The binder covered a largely helical face of the pentacotripeptide-repeat region of a PRORP domain-containing protein from Rozella allomycis, where aliphatic and aromatic side chains lay among charged ones. All structures and binding changes were computed, and none was measured at the bench.

Target sequence: MMHKSIAIEEDIQTSLIRLNALSFLGQSDEIMKIISSTWSIYVKSLSYDKSKPVSSIIHAMNDIMELQKTRYPHENIDAAISSCIDGMGFKKAGYELEEMWMKLKKSYVLNENAYNSAIEAFCRLKKQGRVIDLLVEMKKNKINLNDKTIYSFSVFLKDAHPNVYKEALDKIKE

Starting minibinder, 74 residues: MRRRRRRRLSRAARMFVKAQRRLTPEEFIELAKELASVSSEEELEEIREKYGLSKDEVSALIQMFEMAARARRR

Here is the predicted structure of the unmutated complex.
Amino acid sequence: MMHKSIAIEEDIQTSLIRLNALSFLGQSDEIMKIISSTWSIYVKSLSYDKSKPVSSIIHAMNDIMELQKTRYPHENIDAAISSCIDGMGFKKAGYELEEMWMKLKKSYVLNENAYNSAIEAFCRLKKQGRVIDLLVEMKKNKINLNDKTIYSFSVFLKDAHPNVYKEALDKIKE
Amino acid sequence: MRRRRRRRLSRAARMFVKAQRRLTPEEFIELAKELASVSSEEELEEIREKYGLSKDEVSALIQMFEMAARARRR
């Protein structure tokens, strides 16, 4: 049945090529793994779009948290969390970051990547003292303090805030 | 050109999450499986109508599944 224009046929060919690329998504567990990646992509795309306010990140993260808690409780949300924190730092949203940080800690056990994102975000916000607070918290919660953590605060603190940098190094050694 | 692709990706991801909020997980998984098996436009249109999706929503879901699937294969 020939009822499509040439432009419509080209759109169909593009769609069918894309659908062929999805052929290995026939299993439920593979589909579930894609959901967490999509959540991270969603939040990250808002973080890198200069035309999007921080409120869009907050709404997206709240929607994702609601989905994770009520409908997809086994899905990993950690990448979306880190993207959210990164985005709030990029947008210089200090009050909103503090509020979201507390909300996330109530709902989730935050990992090293979330803490490293928070360290970098608070450095961008010129809240260098919060780095010390976060390092103390990481030690208290037995979260790994590795070379990535040291790199994250060194980039921002070593030259510009040497007293805070030294204090941060001292906290790692304790 | 890069800005156009980023805006399409952001919009597609939002539509993906919007569909997740409207459908149960079982319905969403079945939708993904049906999309993965489509071989014609008629079948695609039947799926779109079955789940009450706009053409833009279906296009966005396909785009997000494709991108996420390629990312996980690596």

Each variant was built on the parent sequence, the best design up to that point, and compared with it. Replacements always refer to the binder.

R21N and A68T replaced an arginine salt-bridged to target D63 and an alanine against target I34. The variant was predicted to bind about as well as the parent sequence. N21 kept the contact with target L67 and the backbone hydrogen bond to target R71, and T68 still met I34, so the salt bridge seemed dispensable.

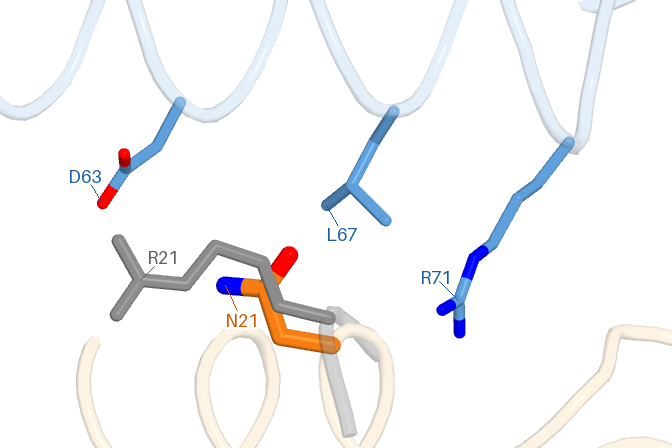
R21N near target D63, L67 and R71, with the old side chain gray, the new one orange and target residues blue. Here and below, any dashes link polar atoms that lie close in one sampled model; the description keeps to bonds found in a majority of the models.

F16L, K33N and A69E altered residues touching target T38, S28/I31 and F24, respectively. Binding-wise, the prediction was essentially unchanged. L16 and N33 hardly reached the target, but E69 met target L22 and hydrogen-bonded to the backbone of target S23. Gains and losses may have cancelled.

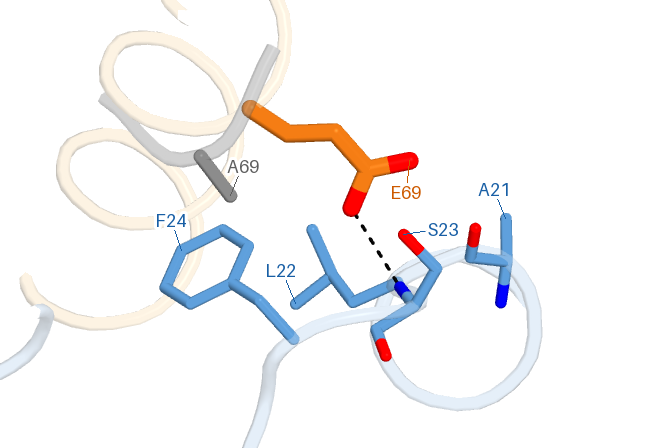
A69E near target A21, L22, S23 and F24, with the old binder laid onto the new pose.

R8E, F16D and L23H changed an arginine without a steady partner, the ring against target T38, and a loop residue with a backbone hydrogen bond to target R71. Under these replacements, the modelled interface became far weaker, with no reliable placement of the binder. Burying aspartate in place of phenylalanine could have been costly, though it was not tested alone.

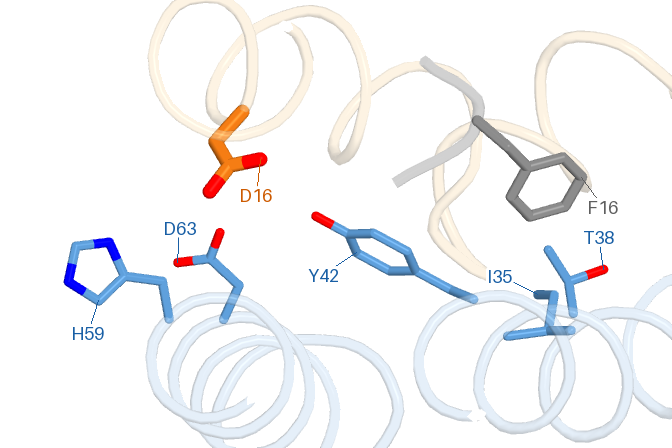
F16D laid onto the parent's pose, near target I35, T38 and Y42.

I62Q and E66Y replaced an isoleucine against target R18 and L19 and a glutamate salt-bridged to that arginine. Predicted affinity was similar to that of the parent sequence. Q62 only grazed the target, while Y66 lay against R18 and hydrogen-bonded to it, perhaps making up for the lost ion pair.

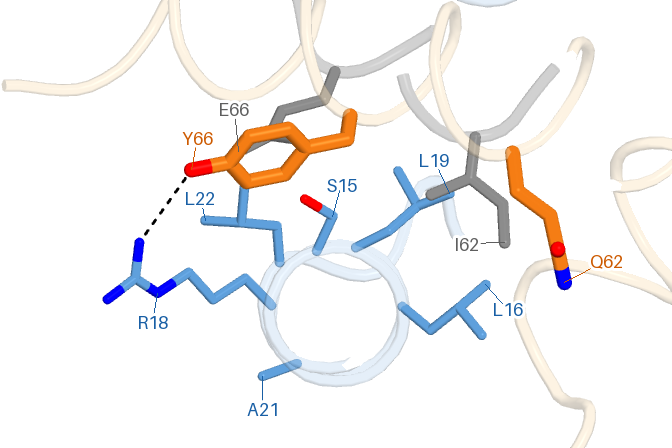
I62Q and E66Y near target L16, R18, L19 and L22.

A13N, F16L and L35K changed residues that met target Y42, met target T38 and skimmed target L19, respectively. The variant was expected to associate far less readily, and no trustworthy complex emerged. Since F16L had been tolerated earlier, crowding by N13 or the new charge at binder position 35 seemed likelier causes.

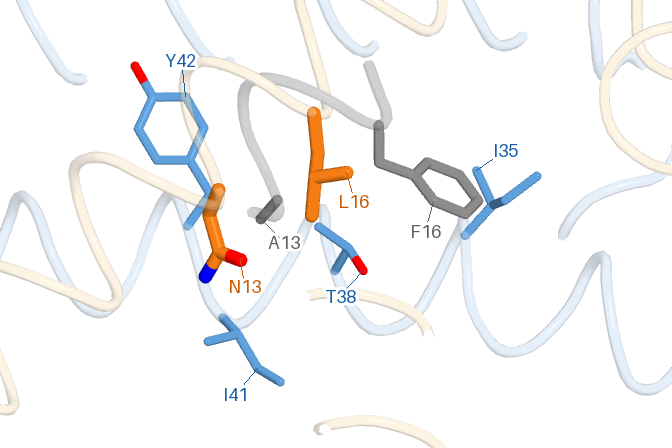
A13N and F16L near target I35, T38, I41 and Y42.

F16L, F28G and E42R replaced the rings against target T38 and I35 and a glutamate with no lasting target contact. This variant was predicted to be a far weaker binder, without a dependable pose. Shrinking both rings may have hollowed out the hydrophobic interface, and glycine may have loosened helix 2.

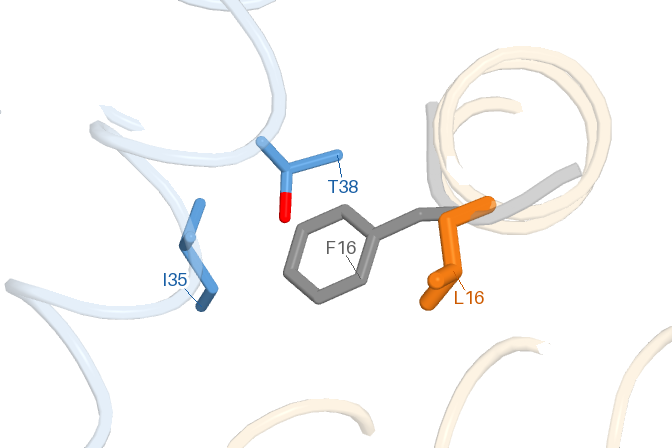
F16L near target I35 and T38.

Q20E changed only the helix 1 glutamine that hydrogen-bonded to target W39, touched target L67 and made a backbone hydrogen bond to target R71. Predicted binding was severely impaired, and the binder could not be placed with confidence. Glutamate has nearly the same shape, so the likely problem was a charge in a sheltered site, or loss of the amide's hydrogen-bond donor.

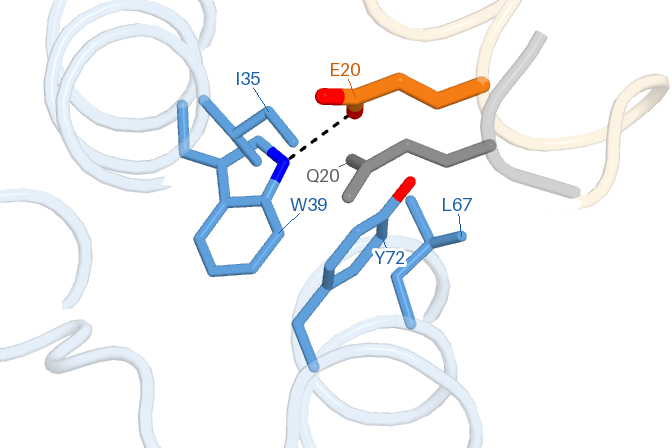
Q20E near target I35, W39, L67 and Y72.

R14M, V38Y and R70L replaced residues touching target Y42, target L19 and nothing consistently, in that order. The modelled interface became neither appreciably stronger nor weaker. M14 still lay against Y42, suggesting that a long nonpolar chain sufficed. Y38 hydrogen-bonded to target R18, and L70 remained unengaged.

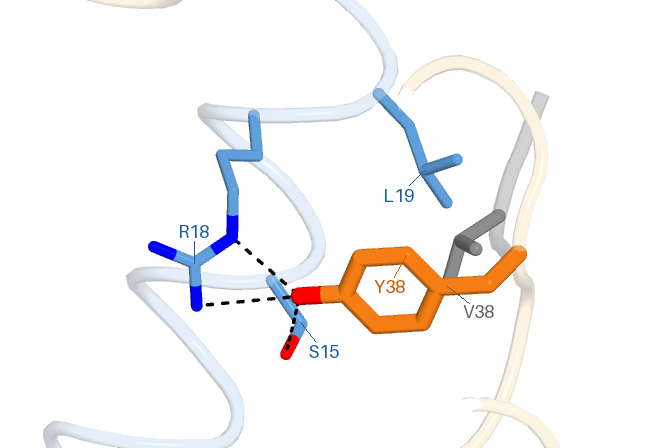
V38Y near target S15, R18 and L19.

Q20F, R21S and F65L removed the glutamine bonded to target W39, the arginine paired with target D63, and a ring against target L22, L25 and I34. Computed affinity was far lower, with no credible binding mode. Losing the glutamine was a plausible cause given Q20E, but the other replacements could have contributed.

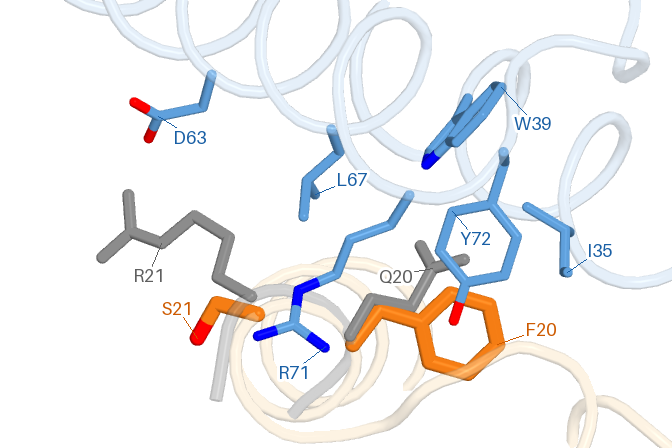
Q20F and R21S near target W39, D63, L67 and R71.

R22D, P25Q and L35S changed a proline against target R71 and Y72, and two residues that brushed target R71 and L19. The variant was expected to associate less readily than the parent sequence. Q25 retained only Y72, and binder F28 and I29 lost target I35 and I31, respectively, suggesting that helix 2 sat less snugly.

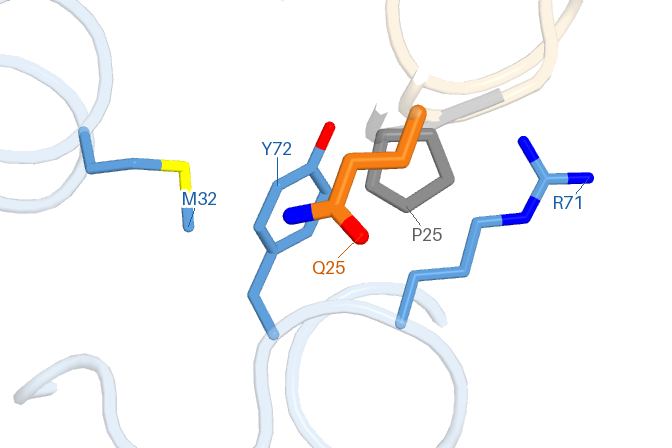
P25Q near target M32, R71 and Y72.

E66I replaced the helix 4 glutamate salt-bridged to target R18. The variant was predicted to be a stronger binder and became the parent sequence. I66 touched both R18 and target L22. Nonpolar packing apparently suited this spot better than an ion pair, though tyrosine had brought no gain when combined with I62Q.

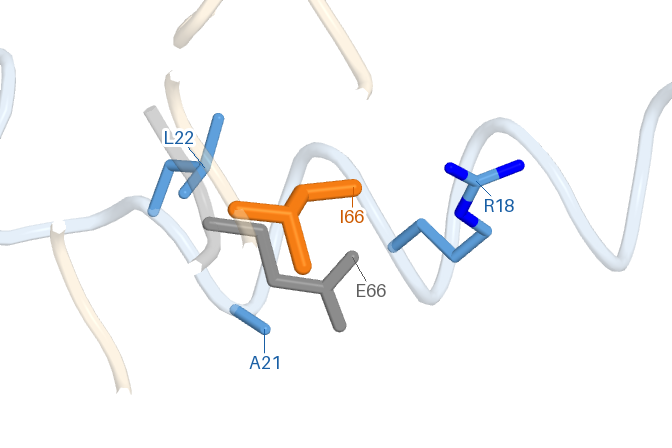
E66I near target R18, A21 and L22.

A69K lengthened the helix 4 alanine beside target F24. Binding-wise, the variant was predicted to be impaired. K69 reached target A21, L22 and F24 and hydrogen-bonded to the A21 backbone, but helix 2 lost contacts with target S28 and L25. Since glutamate had been tolerated here amid other replacements, lysine's positive charge or extra reach may have been unfavorable.

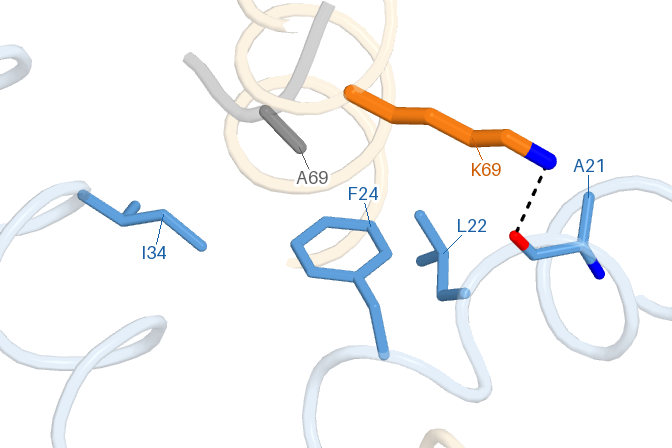
A69K near target A21, L22, F24 and I34.

R6A and A13G shortened helix 1 residues lying against target Y48 and Y42, respectively. The modelled interface became far stronger, and both replacements entered the parent sequence. A6 touched target Y48 and D49, G13 scarcely met Y42, and binder M1 gained target K44, S45 and Y48. Less bulk may have let the helix settle closer, although the two effects were not separated.

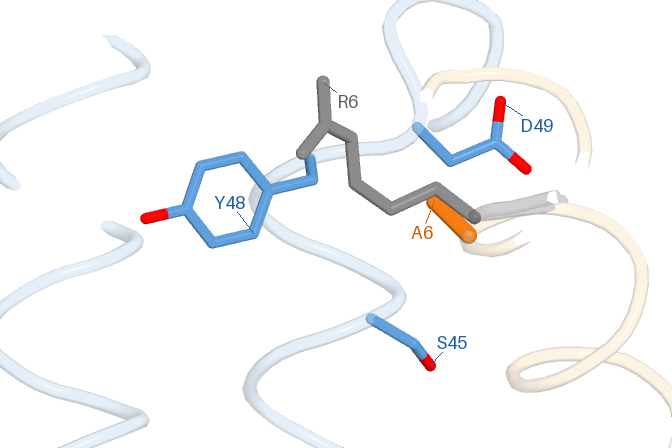
R6A near target S45, Y48 and D49.

R21F and R72V replaced the arginine paired with target D63 and another that touched target I34 and S37 while sitting near the like charge of target K33. Predicted affinity was far lower, and no reliable pose was found. The old contacts offered little explanation, since the salt bridge had appeared expendable and valine should have relieved repulsion.

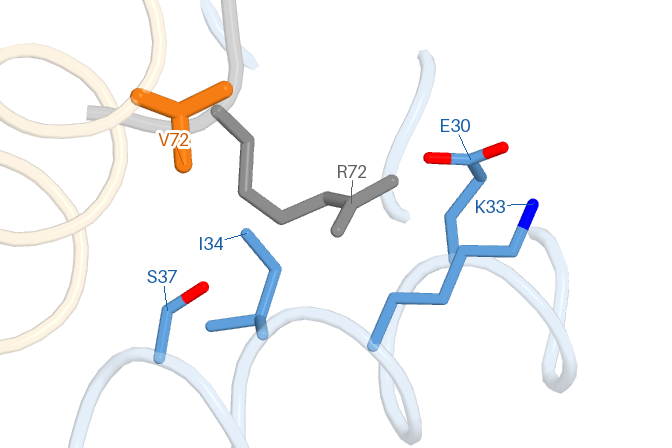
R72V laid onto the parent's pose, near target E30, K33, I34 and S37.

I62V and Q63M changed an isoleucine against target L19 and a glutamine without a steady partner. The variant was expected to associate about as readily as the parent sequence. V62 touched target S15 and L19 while M63 stayed unengaged, so little seemed to depend on either change.

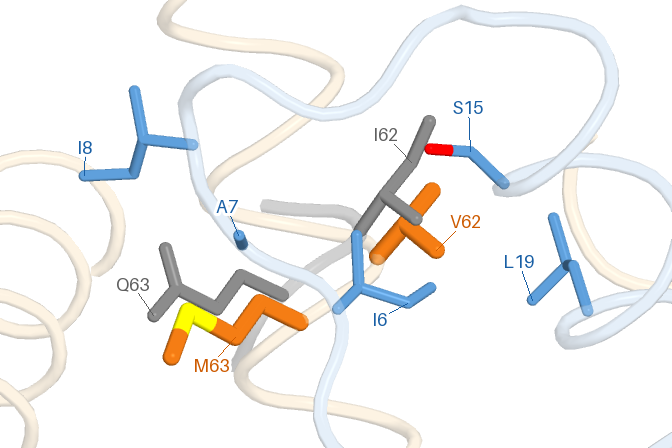
I62V and Q63M near target I8, S15 and L19.

M1A, A6G and P25E altered residues against target K44/S45/Y48, Y48/D49 and R71/Y72, respectively. This variant was predicted to be a far weaker binder. A1 lost contact, G6 only skimmed target S45, and E25 met target M32 and Y72 but left R71. Stripping the N-terminal contacts and losing the proline could both have mattered.

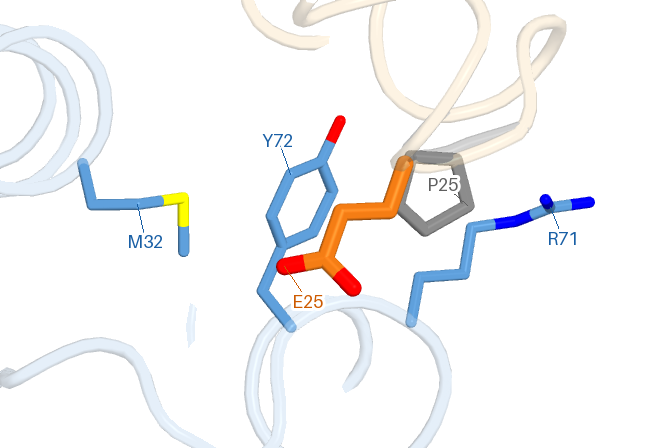
P25E near target M32, R71 and Y72.

R21F, V38A and R72V revisited the arginines near target D63 and K33, and also trimmed a loop valine that touched target L16 and made a backbone hydrogen bond to target N20. Predicted binding was improved, and all three entered the parent sequence. F21 lay against target D63, E66 and L67, V72 kept target I34 without the charge repulsion, and A38 had no steady contact. Only V38A distinguished this variant from the earlier R21F/R72V pair, a reversal the contacts did not explain.

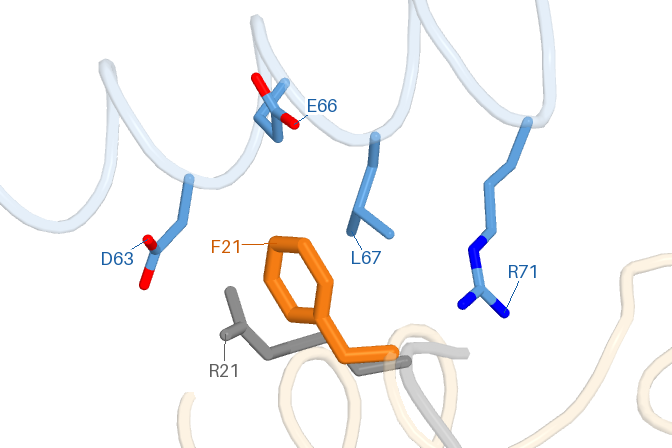
R21F near target D63, E66, L67 and R71.

A68V enlarged the helix 4 alanine nestled among target I34, S37 and T38. The modelled interface became weaker. Valine reached the same residues, so it probably added crowding without useful contact. Threonine, of similar size, had been tolerated alongside R21N, but in an earlier parent where this position touched only I34.

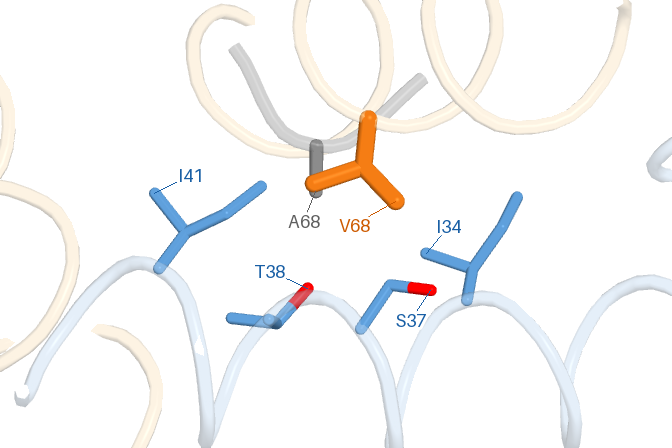
A68V near target I34, S37, T38 and I41.

The best design carried R6A, A13G, R21F, V38A, E66I and R72V. It had a confidently modelled interface and was predicted to bind far better than the starting sequence.

Final sequence: MRRRRARRLSRAGRMFVKAQFRLTPEEFIELAKELASASSEEELEEIREKYGLSKDEVSALIQMFIMAARAVRR

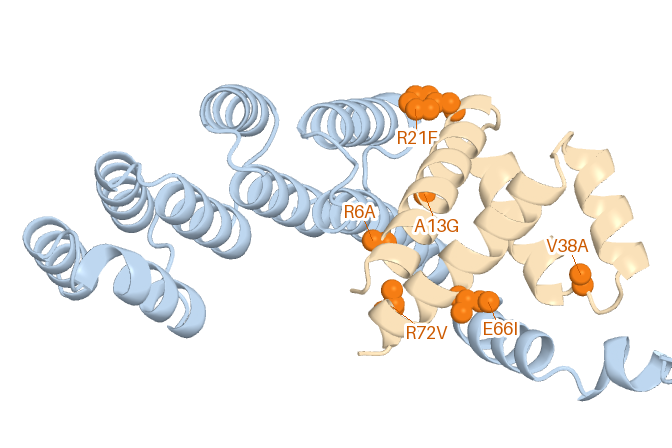
The whole final complex, with the target pale blue, the binder pale orange and side chains differing from the start as orange spheres.

For this target, the predictions favored a mostly nonpolar interface with a neutral glutamine at binder position 20, hydrogen-bonded to target W39. Binder F16, F28, M64 and F65 covered target I34, I35, T38 and I41, while P25 met target R71 and Y72. Small residues at binder positions 6 and 13 were favored together, with M1 resting against target S45 and Y48. Isoleucine outperformed glutamate at binder position 66, lying against target I17 in the final model, and alanine suited positions 68 and 69. Binder F21 and V72 were favored only in company with A38.

The predictions argued against glutamate at binder position 20, valine at 68 and lysine at 69. Less certainly, because other replacements came with them, they also argued against aspartate at 16, asparagine at 13, and losing M1, P25 or F28.